Minibinder replacements against DinB

The starting design is a 67-residue minibinder aimed at the damage-inducible protein DinB from Acidobacteriota. Structures and binding outcomes here are all predictions, with no measured affinities behind them.

Target sequence: MRIADTLLPEWDHELAVTRRVVERIPDEKLDWKPHEKSWTLRQLATHLVGIPGWMPMIIEKDRADLAAGDANAISSPAESRAELVRRFGEYAAAARTALAGADNATLLAPWSLRNGATTFFTMPRAGVLRGFIFSHMIHHRAQLAVYLRLLDVPVPSIYGPSADESGS

Starting design: GYIYYTWFYLKYINDNGKEIETMAMMPADLTEEEVIAKFREYLPGDEGFKPIKLTKSPDRFPLPKED

In silico complex, binder last:
């Protein structure tokens, strides 16, 4: 069985959940932050939505190089909820295409994150997908749910009911 | 079957004399010599690096064997 075939159902589920949270972002609060040391809602949401945008670089290239600007487009600050939702859909679809086409030889091969002469890490792509994409997205989605709560925006059910949604 | 991987953390002096840290996930049963050789593959442009310290994580991550 392909590694990708085991990941695709999880991908579809987690992206659908994440989309529902992104769709709740209030445009008038994009510059708000809960603490001086925290990201603004704009910064957090831009980062979260950009996570699936890494997938083609991870699967189709041997490395990403921050000094070469490889992450610049996906890191560009978003102007609105509508833009965040459009980017998320675009990145999610491209990521799914890349993942669906990946064989085991590709996913077991090493991939590196670099900044010019500095290599931050090298690991099998499967490990990069698990930690840098899946777990990373879930982590920031949880932060976004807390931001929504603090802004008095209804929070969707995520792995179970919320105070605002029974999970029906 | 499966091969168990772990993290190896490398502090080294690069070809410009600068002290740098990196890490890589590799099969846990590699010898130190084999680990260093893998790092030379993973660090293009610094293949002549001078290792200072190599640390092996106790963690294990199973990955399927490639056919």
């Amino acid at each position: 069985m392909r590694i990708a075939d085991t990941l695709l159902p999880e991908w579809d589920h987690e992206l659908a959940v994440t989309r529902r949270v992104v769709e709740r972002i209030p445009d008038e609060k994009l510059d708000w932050k809960p603490h001086e040391k925290s990201w603004t809602l704009r910064q957090l949401a831009t980062h979260l939505v950009g996570i699936p945008g890494w997938m083609p670089m991870i699967i189709e290239k041997d490395r990403a190089d921050l000094a070469a600007g490889d992450a610049n487009a996906i890191s560009s600050p978003a102007e609105s909820r509508a833009e965040l939702v459009r980017r998320f859909g675009e990145y999610a679809a491209a990521a799914r295409t890349a993942l669906a086409g990946a064989d085991n030889a590709t996913l077991l091969a090493p991939w590196s994150l670099r900044n010019g002469a500095t290599t931050f890490f090298t690991m099998p792509r499967a490990g990069v997908l698990r930690g840098f994409i899946f777990s990373h997205m879930i982590h920031h989605r949880a932060q976004l749910a807390v931001y929504l709560r603090l802004l008095d925006v209804p929070v969707p059910s995520i792995y179970g009911p919320s105070a605002d949604e029974s999970g029906s | 079957g499966y091969i168990y991987y772990t993290w190896f953390y490398l502090k080294y002096i690069n070809d410009n004399g600068k002290e740098i840290e990196t890490m890589a996930m590799m099969p846990a049963d590699l010898t130190e010599e084999e680990v260093i050789a893998k790092f030379r593959e993973y660090l293009p442009g610094d293949e002549g690096f001078k290792p200072i310290k190599l640390t092996k994580s106790p963690d294990r991550f199973p990955l399927p064997k490639e056919d």

The binder's second strand runs alongside a target strand. Binder Met23 and Met25 make backbone-to-backbone hydrogen bonds with target Thr122, and binder Thr22 bonds to the backbone of target Thr119. Around this pairing, binder Trp7 lies against target Phe121 and Met123, while binder Tyr5 and Leu63 meet target Pro124. Further contacts come from the binder's helix and tail. Each trial is compared with the parent sequence, meaning the best design so far.

Trial 1. Y42E replaces a tyrosine in the binder's helix that rests on target Pro110 and Thr122. In the presence of Y42E, predicted binding appears greatly diminished. The model cannot place the variant reliably, probably because a charged carboxylate is a poor substitute for a ring lying against proline.

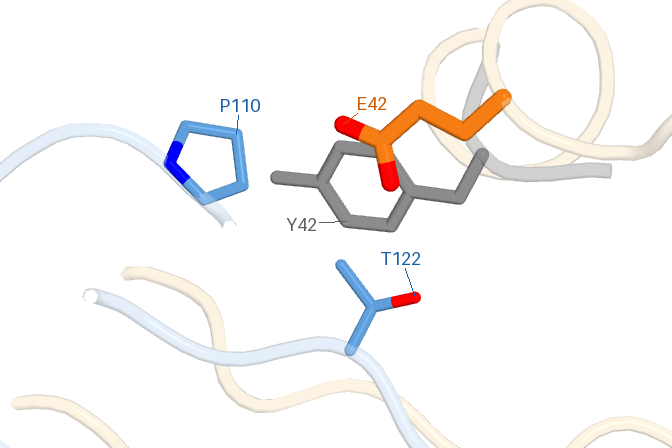
Y42E beside target Pro110 and Thr122, with the old side chain gray, the new one orange and target residues blue. Throughout, dashed lines are the polar contacts of just the one model drawn; the text goes by what most predictions agree on, which may be fewer bonds.

Trial 2. I20V shortens a second-strand residue that just grazes target Thr118. On the matter of I20V, predicted binding is essentially unaffected. Valine has no lasting target contact, while binder Glu66 picks up target Leu108. The lost touch seems to contribute little, and Ile20 stays.

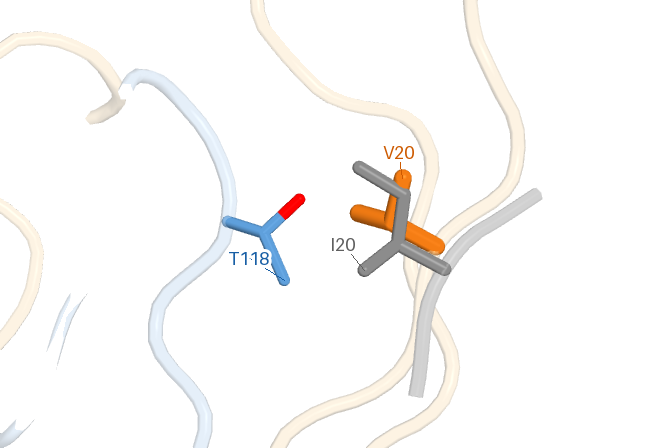
I20V with target Thr118.

Trial 3. M25F changes the methionine that bonds to target Thr122 and lies across Met123 and Pro124. This variant's predicted binding is far weaker than that of the parent sequence. No dependable pose emerges. A rigid ring may not fit where a flexible chain does.

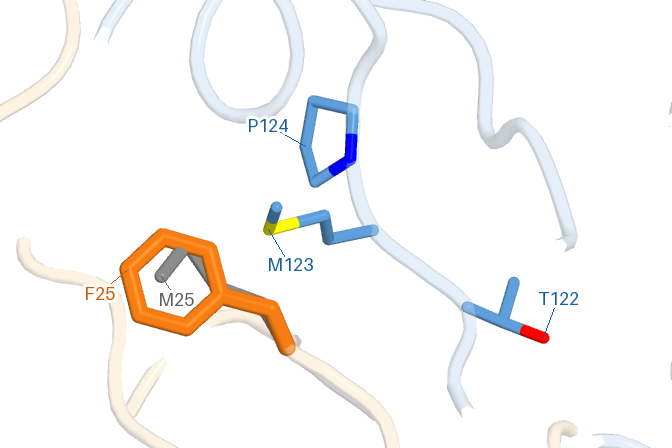
M25F with target Thr122, Met123 and Pro124.

Trial 4. Y5F removes the hydroxyl from a first-strand tyrosine that leans on target Pro124. Honestly, the Y5F mutant looks like a step backward in the prediction. Its placement becomes uncertain. The hydroxyl may matter, but the contacts show no target hydrogen bond to explain why.

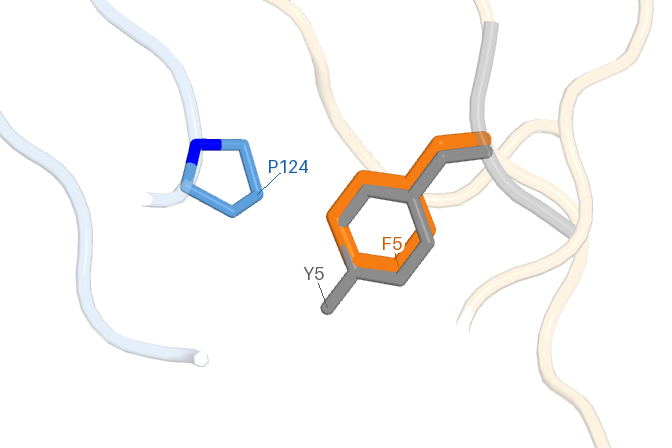
Y5F with target Pro124.

Trial 5. Y42Q returns to the tyrosine over target Pro110 and Thr122, this time with a neutral amide. In its presence, predicted binding appears sharply diminished, and no trustworthy pose is found. Since glutamate and glutamine both fare badly, losing the ring is a likelier cause than adding charge.

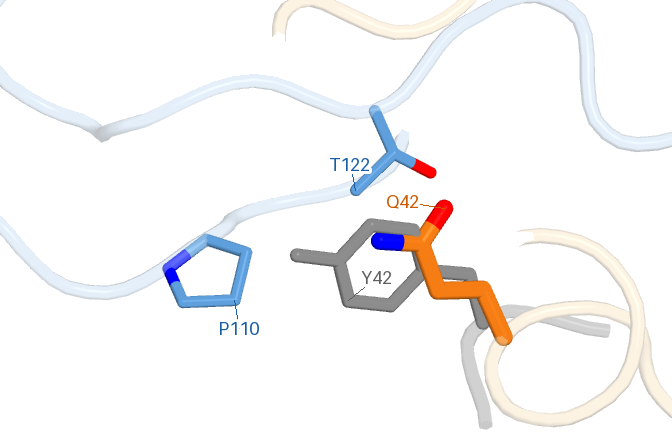
Y42Q with target Pro110 and Thr122.

Trial 6. M25L puts a branched chain in place of the methionine spanning target Thr122 to Pro124. Here, predicted binding suffers badly. The model again fails to settle on a pose. Leucine and phenylalanine are both hydrophobic, so methionine's slender, flexible shape is probably what counts.

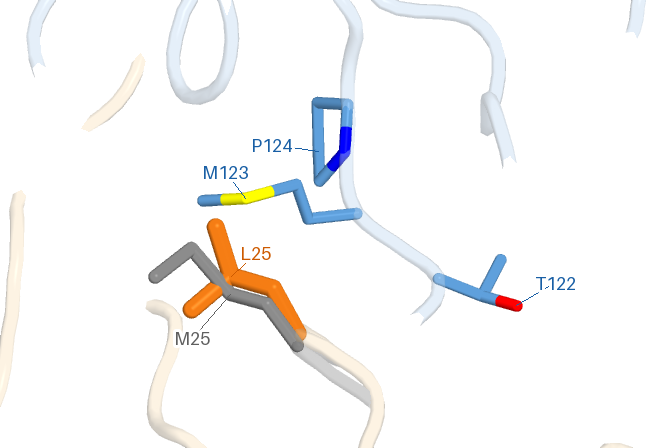
M25L, laid onto the earlier design's pose, with target Thr122, Met123 and Pro124.

Trial 7. E21K reverses the charge of a second-strand residue in marginal contact with target Thr119. Predicted binding is stronger than that of the parent sequence, so E21K is carried forward. Lysine's contact is just as marginal, but binder Tyr42 gains a backbone hydrogen bond to target Arg114, and binder Glu66 reaches target Leu108. The benefit may be indirect, perhaps a small shift in seating.

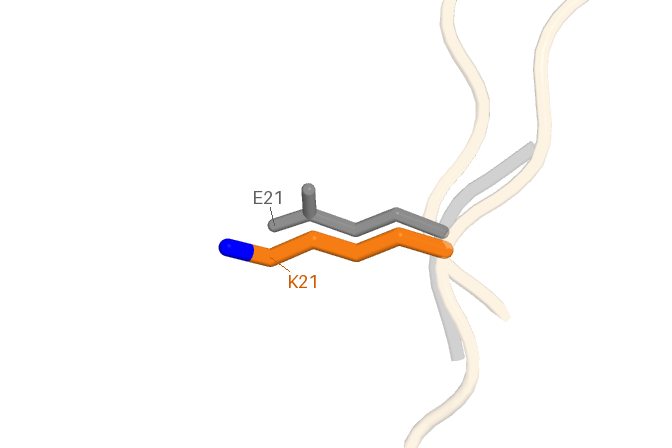
E21K, with no target residue near enough to draw.

Trial 8. M23K replaces the methionine that lies against target Phe121 and pairs with the Thr122 backbone. Honestly, the mutant looks like a wash in the prediction, and Met23 stays. Lysine keeps both interactions, presumably because its hydrocarbon stem can stand in for methionine against the ring.

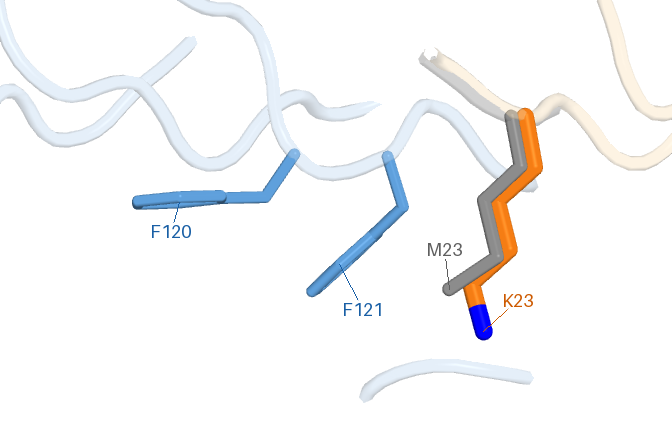
M23K with target Phe120 and Phe121.

Trial 9. A24S adds a hydroxyl to the alanine that sits against target Thr122. In the presence of A24S, predicted binding appears severely diminished. No convincing pose remains. Between two residues that pair with the target backbone, there may be neither room nor a partner for a polar group.

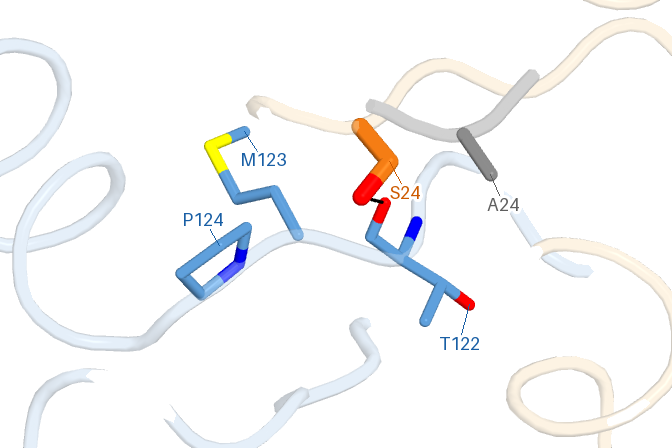
A24S with target Thr122, Met123 and Pro124.

Trial 10. P64L changes a proline near the binder's C-terminus that touches target Ile3, in a helix. On this replacement, predicted binding suffers heavily, and the docking becomes unreliable. Leucine is also nonpolar, so proline's compact shape or its restraint of the backbone is probably what is missed.

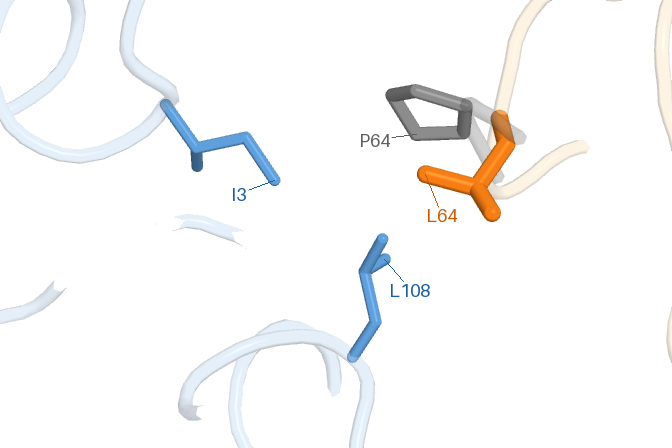
P64L with target Ile3 and Leu108.

Trial 11. I20L moves the branch point of the isoleucine that brushes target Thr118. This variant's predicted binding is stronger than that of the parent sequence, and Leu20 joins Lys21. Leucine lightly touches both Thr118 and the target loop residue Ala117, while binder Glu66 loses target Leu108. Branching farther from the backbone may give it a reach that isoleucine and valine lack.

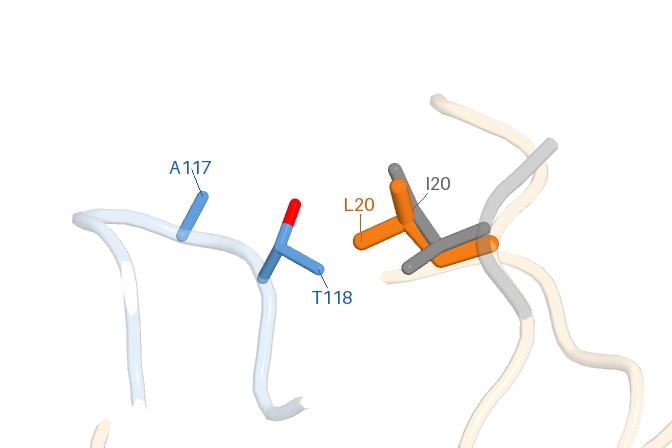
I20L with target Ala117 and Thr118.

Trial 12. M25F is tried on the parent sequence carrying I20L+E21K, where Met25 still spans target Thr122 to Pro124. The mutant looks like a step backward in the prediction. This time phenylalanine keeps methionine's contacts, binder Leu20 settles against target Ala117, and binder Glu66 regains target Leu108. The contacts do not explain the decline, though it fits a preference for a flexible chain here.

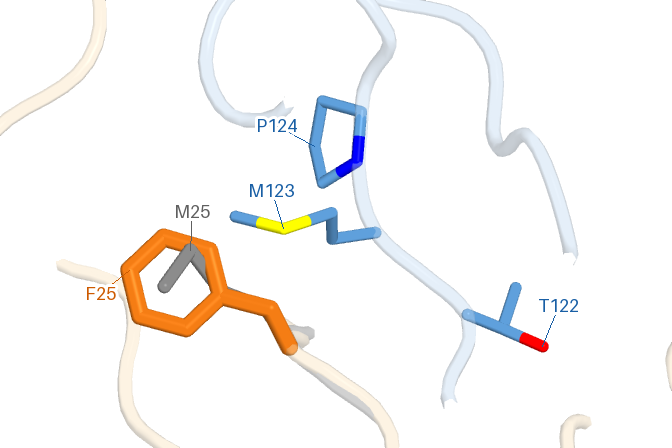
M25F with target Thr122, Met123 and Pro124.

Trial 13. M23K is also tried on the I20L+E21K parent sequence, again replacing the contact with target Phe121 beside the Thr122 backbone pairing. In its presence, predicted binding appears enhanced, and it is kept. Lysine preserves both interactions, binder Leu20 firms up against target Ala117, and binder Glu66 leaves target Ala105. The same replacement is neutral in trial 8, so its benefit appears to depend on Leu20, the only difference between the two backgrounds.

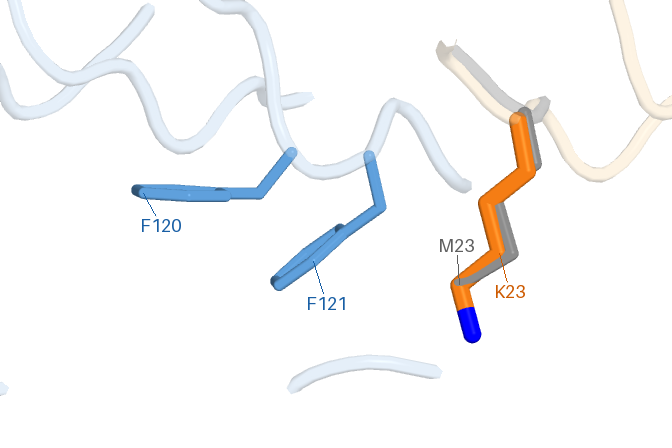
M23K with target Phe120 and Phe121.

Trial 14. K53S shortens a third-strand lysine with no consistent target contact. As for predicted binding, it is about unchanged, and Lys53 stays. Serine does not engage the target either, which probably explains the indifference.

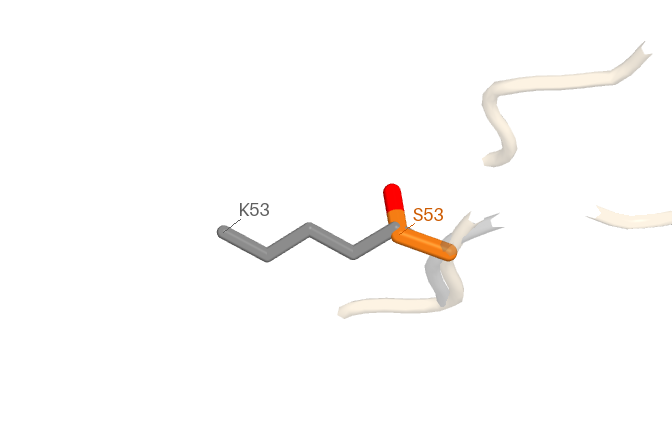
K53S, with no target residue in drawing range.

Trial 15. I3V trims the binder's own Ile3, a first-strand residue without a stable target contact. Predicted binding is on par with that of the parent sequence, so it is not adopted. Valine stays clear of the target too. Binder Glu66 returns to target Ala105, apparently to little effect.

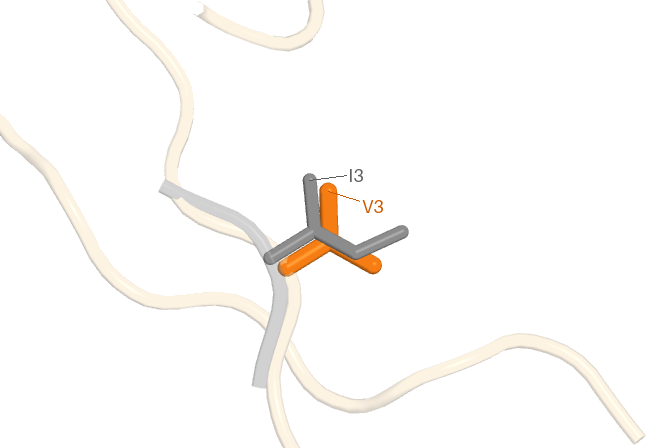
Binder I3V, with no target residue close enough to show.

Trial 16. E41K reverses a charge next to binder Tyr42, at a helix position with no persistent target contact. Honestly, it looks like a wash in the prediction, and Glu41 stays. Lysine finds no partner either, suggesting that added positive charge is not helpful in itself.

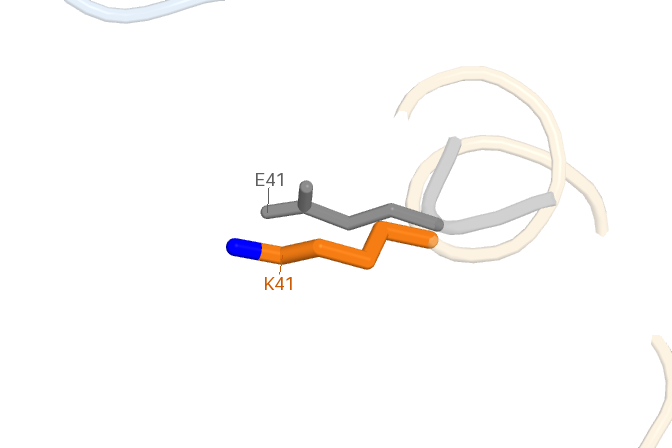
E41K, with no target residue near enough to appear.

Trial 17. K23H puts a ring in place of the lysine that meets target Phe121 and Thr122. In the presence of K23H, predicted binding appears greatly diminished. Histidine keeps those contacts and adds a hydrogen bond to the backbone of target Phe120, but binder Trp7 loses target Phe121. The ring may disturb aromatic packing that flexible methionine and lysine leave intact.

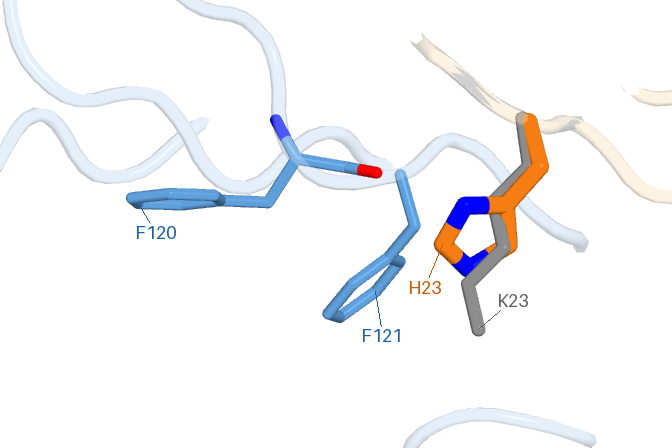
K23H with target Phe120 and Phe121.

The best design overall comes from trial 13 and carries I20L+E21K+M23K. Its predicted binding is far better than the starting design's, and its interface is modelled with confidence, including a contact between binder Pro44 and target Arg114 that the starting design lacks.

Final design: GYIYYTWFYLKYINDNGKELKTKAMMPADLTEEEVIAKFREYLPGDEGFKPIKLTKSPDRFPLPKED

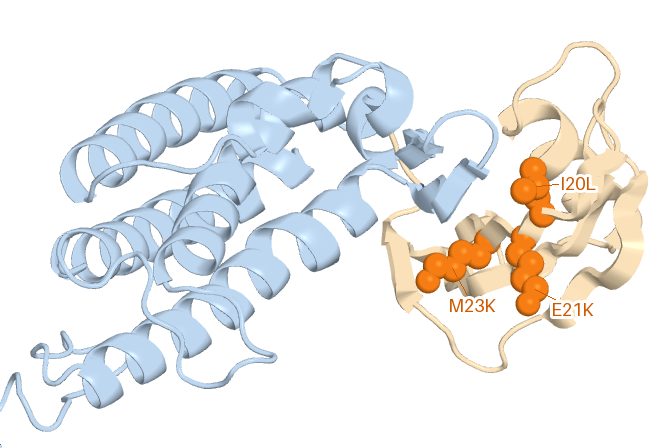
The whole final complex, with the target pale blue, the binder pale orange and the side chains that differ from the start as orange spheres.

For this target, the predictions favor a binder strand paired with the backbone at Thr122 and flanked by closely fitted side chains. On the binder, that means a flexible, unbranched residue at 23 against target Phe121, small nonpolar Ala24, and Met25 across target Met123 and Pro124. They also favor keeping binder Tyr42 over target Pro110, Tyr5 against target Pro124 and Pro64 against target Ile3. Binder Trp7 is never replaced, but its contact with target Phe121 looks worth protecting.

The predicted gains come along the binder's second strand, from Leu20 near target Ala117, Lys21, and Lys23 once Leu20 is present. Binder positions 3, 41 and 53 tolerate the replacements tried. The predictions disfavor histidine at 23, serine at 24, leucine or phenylalanine at 25, glutamate or glutamine at 42, phenylalanine at 5 and leucine at 64, and an extra hydrogen bond does not appear to make up for disturbed packing.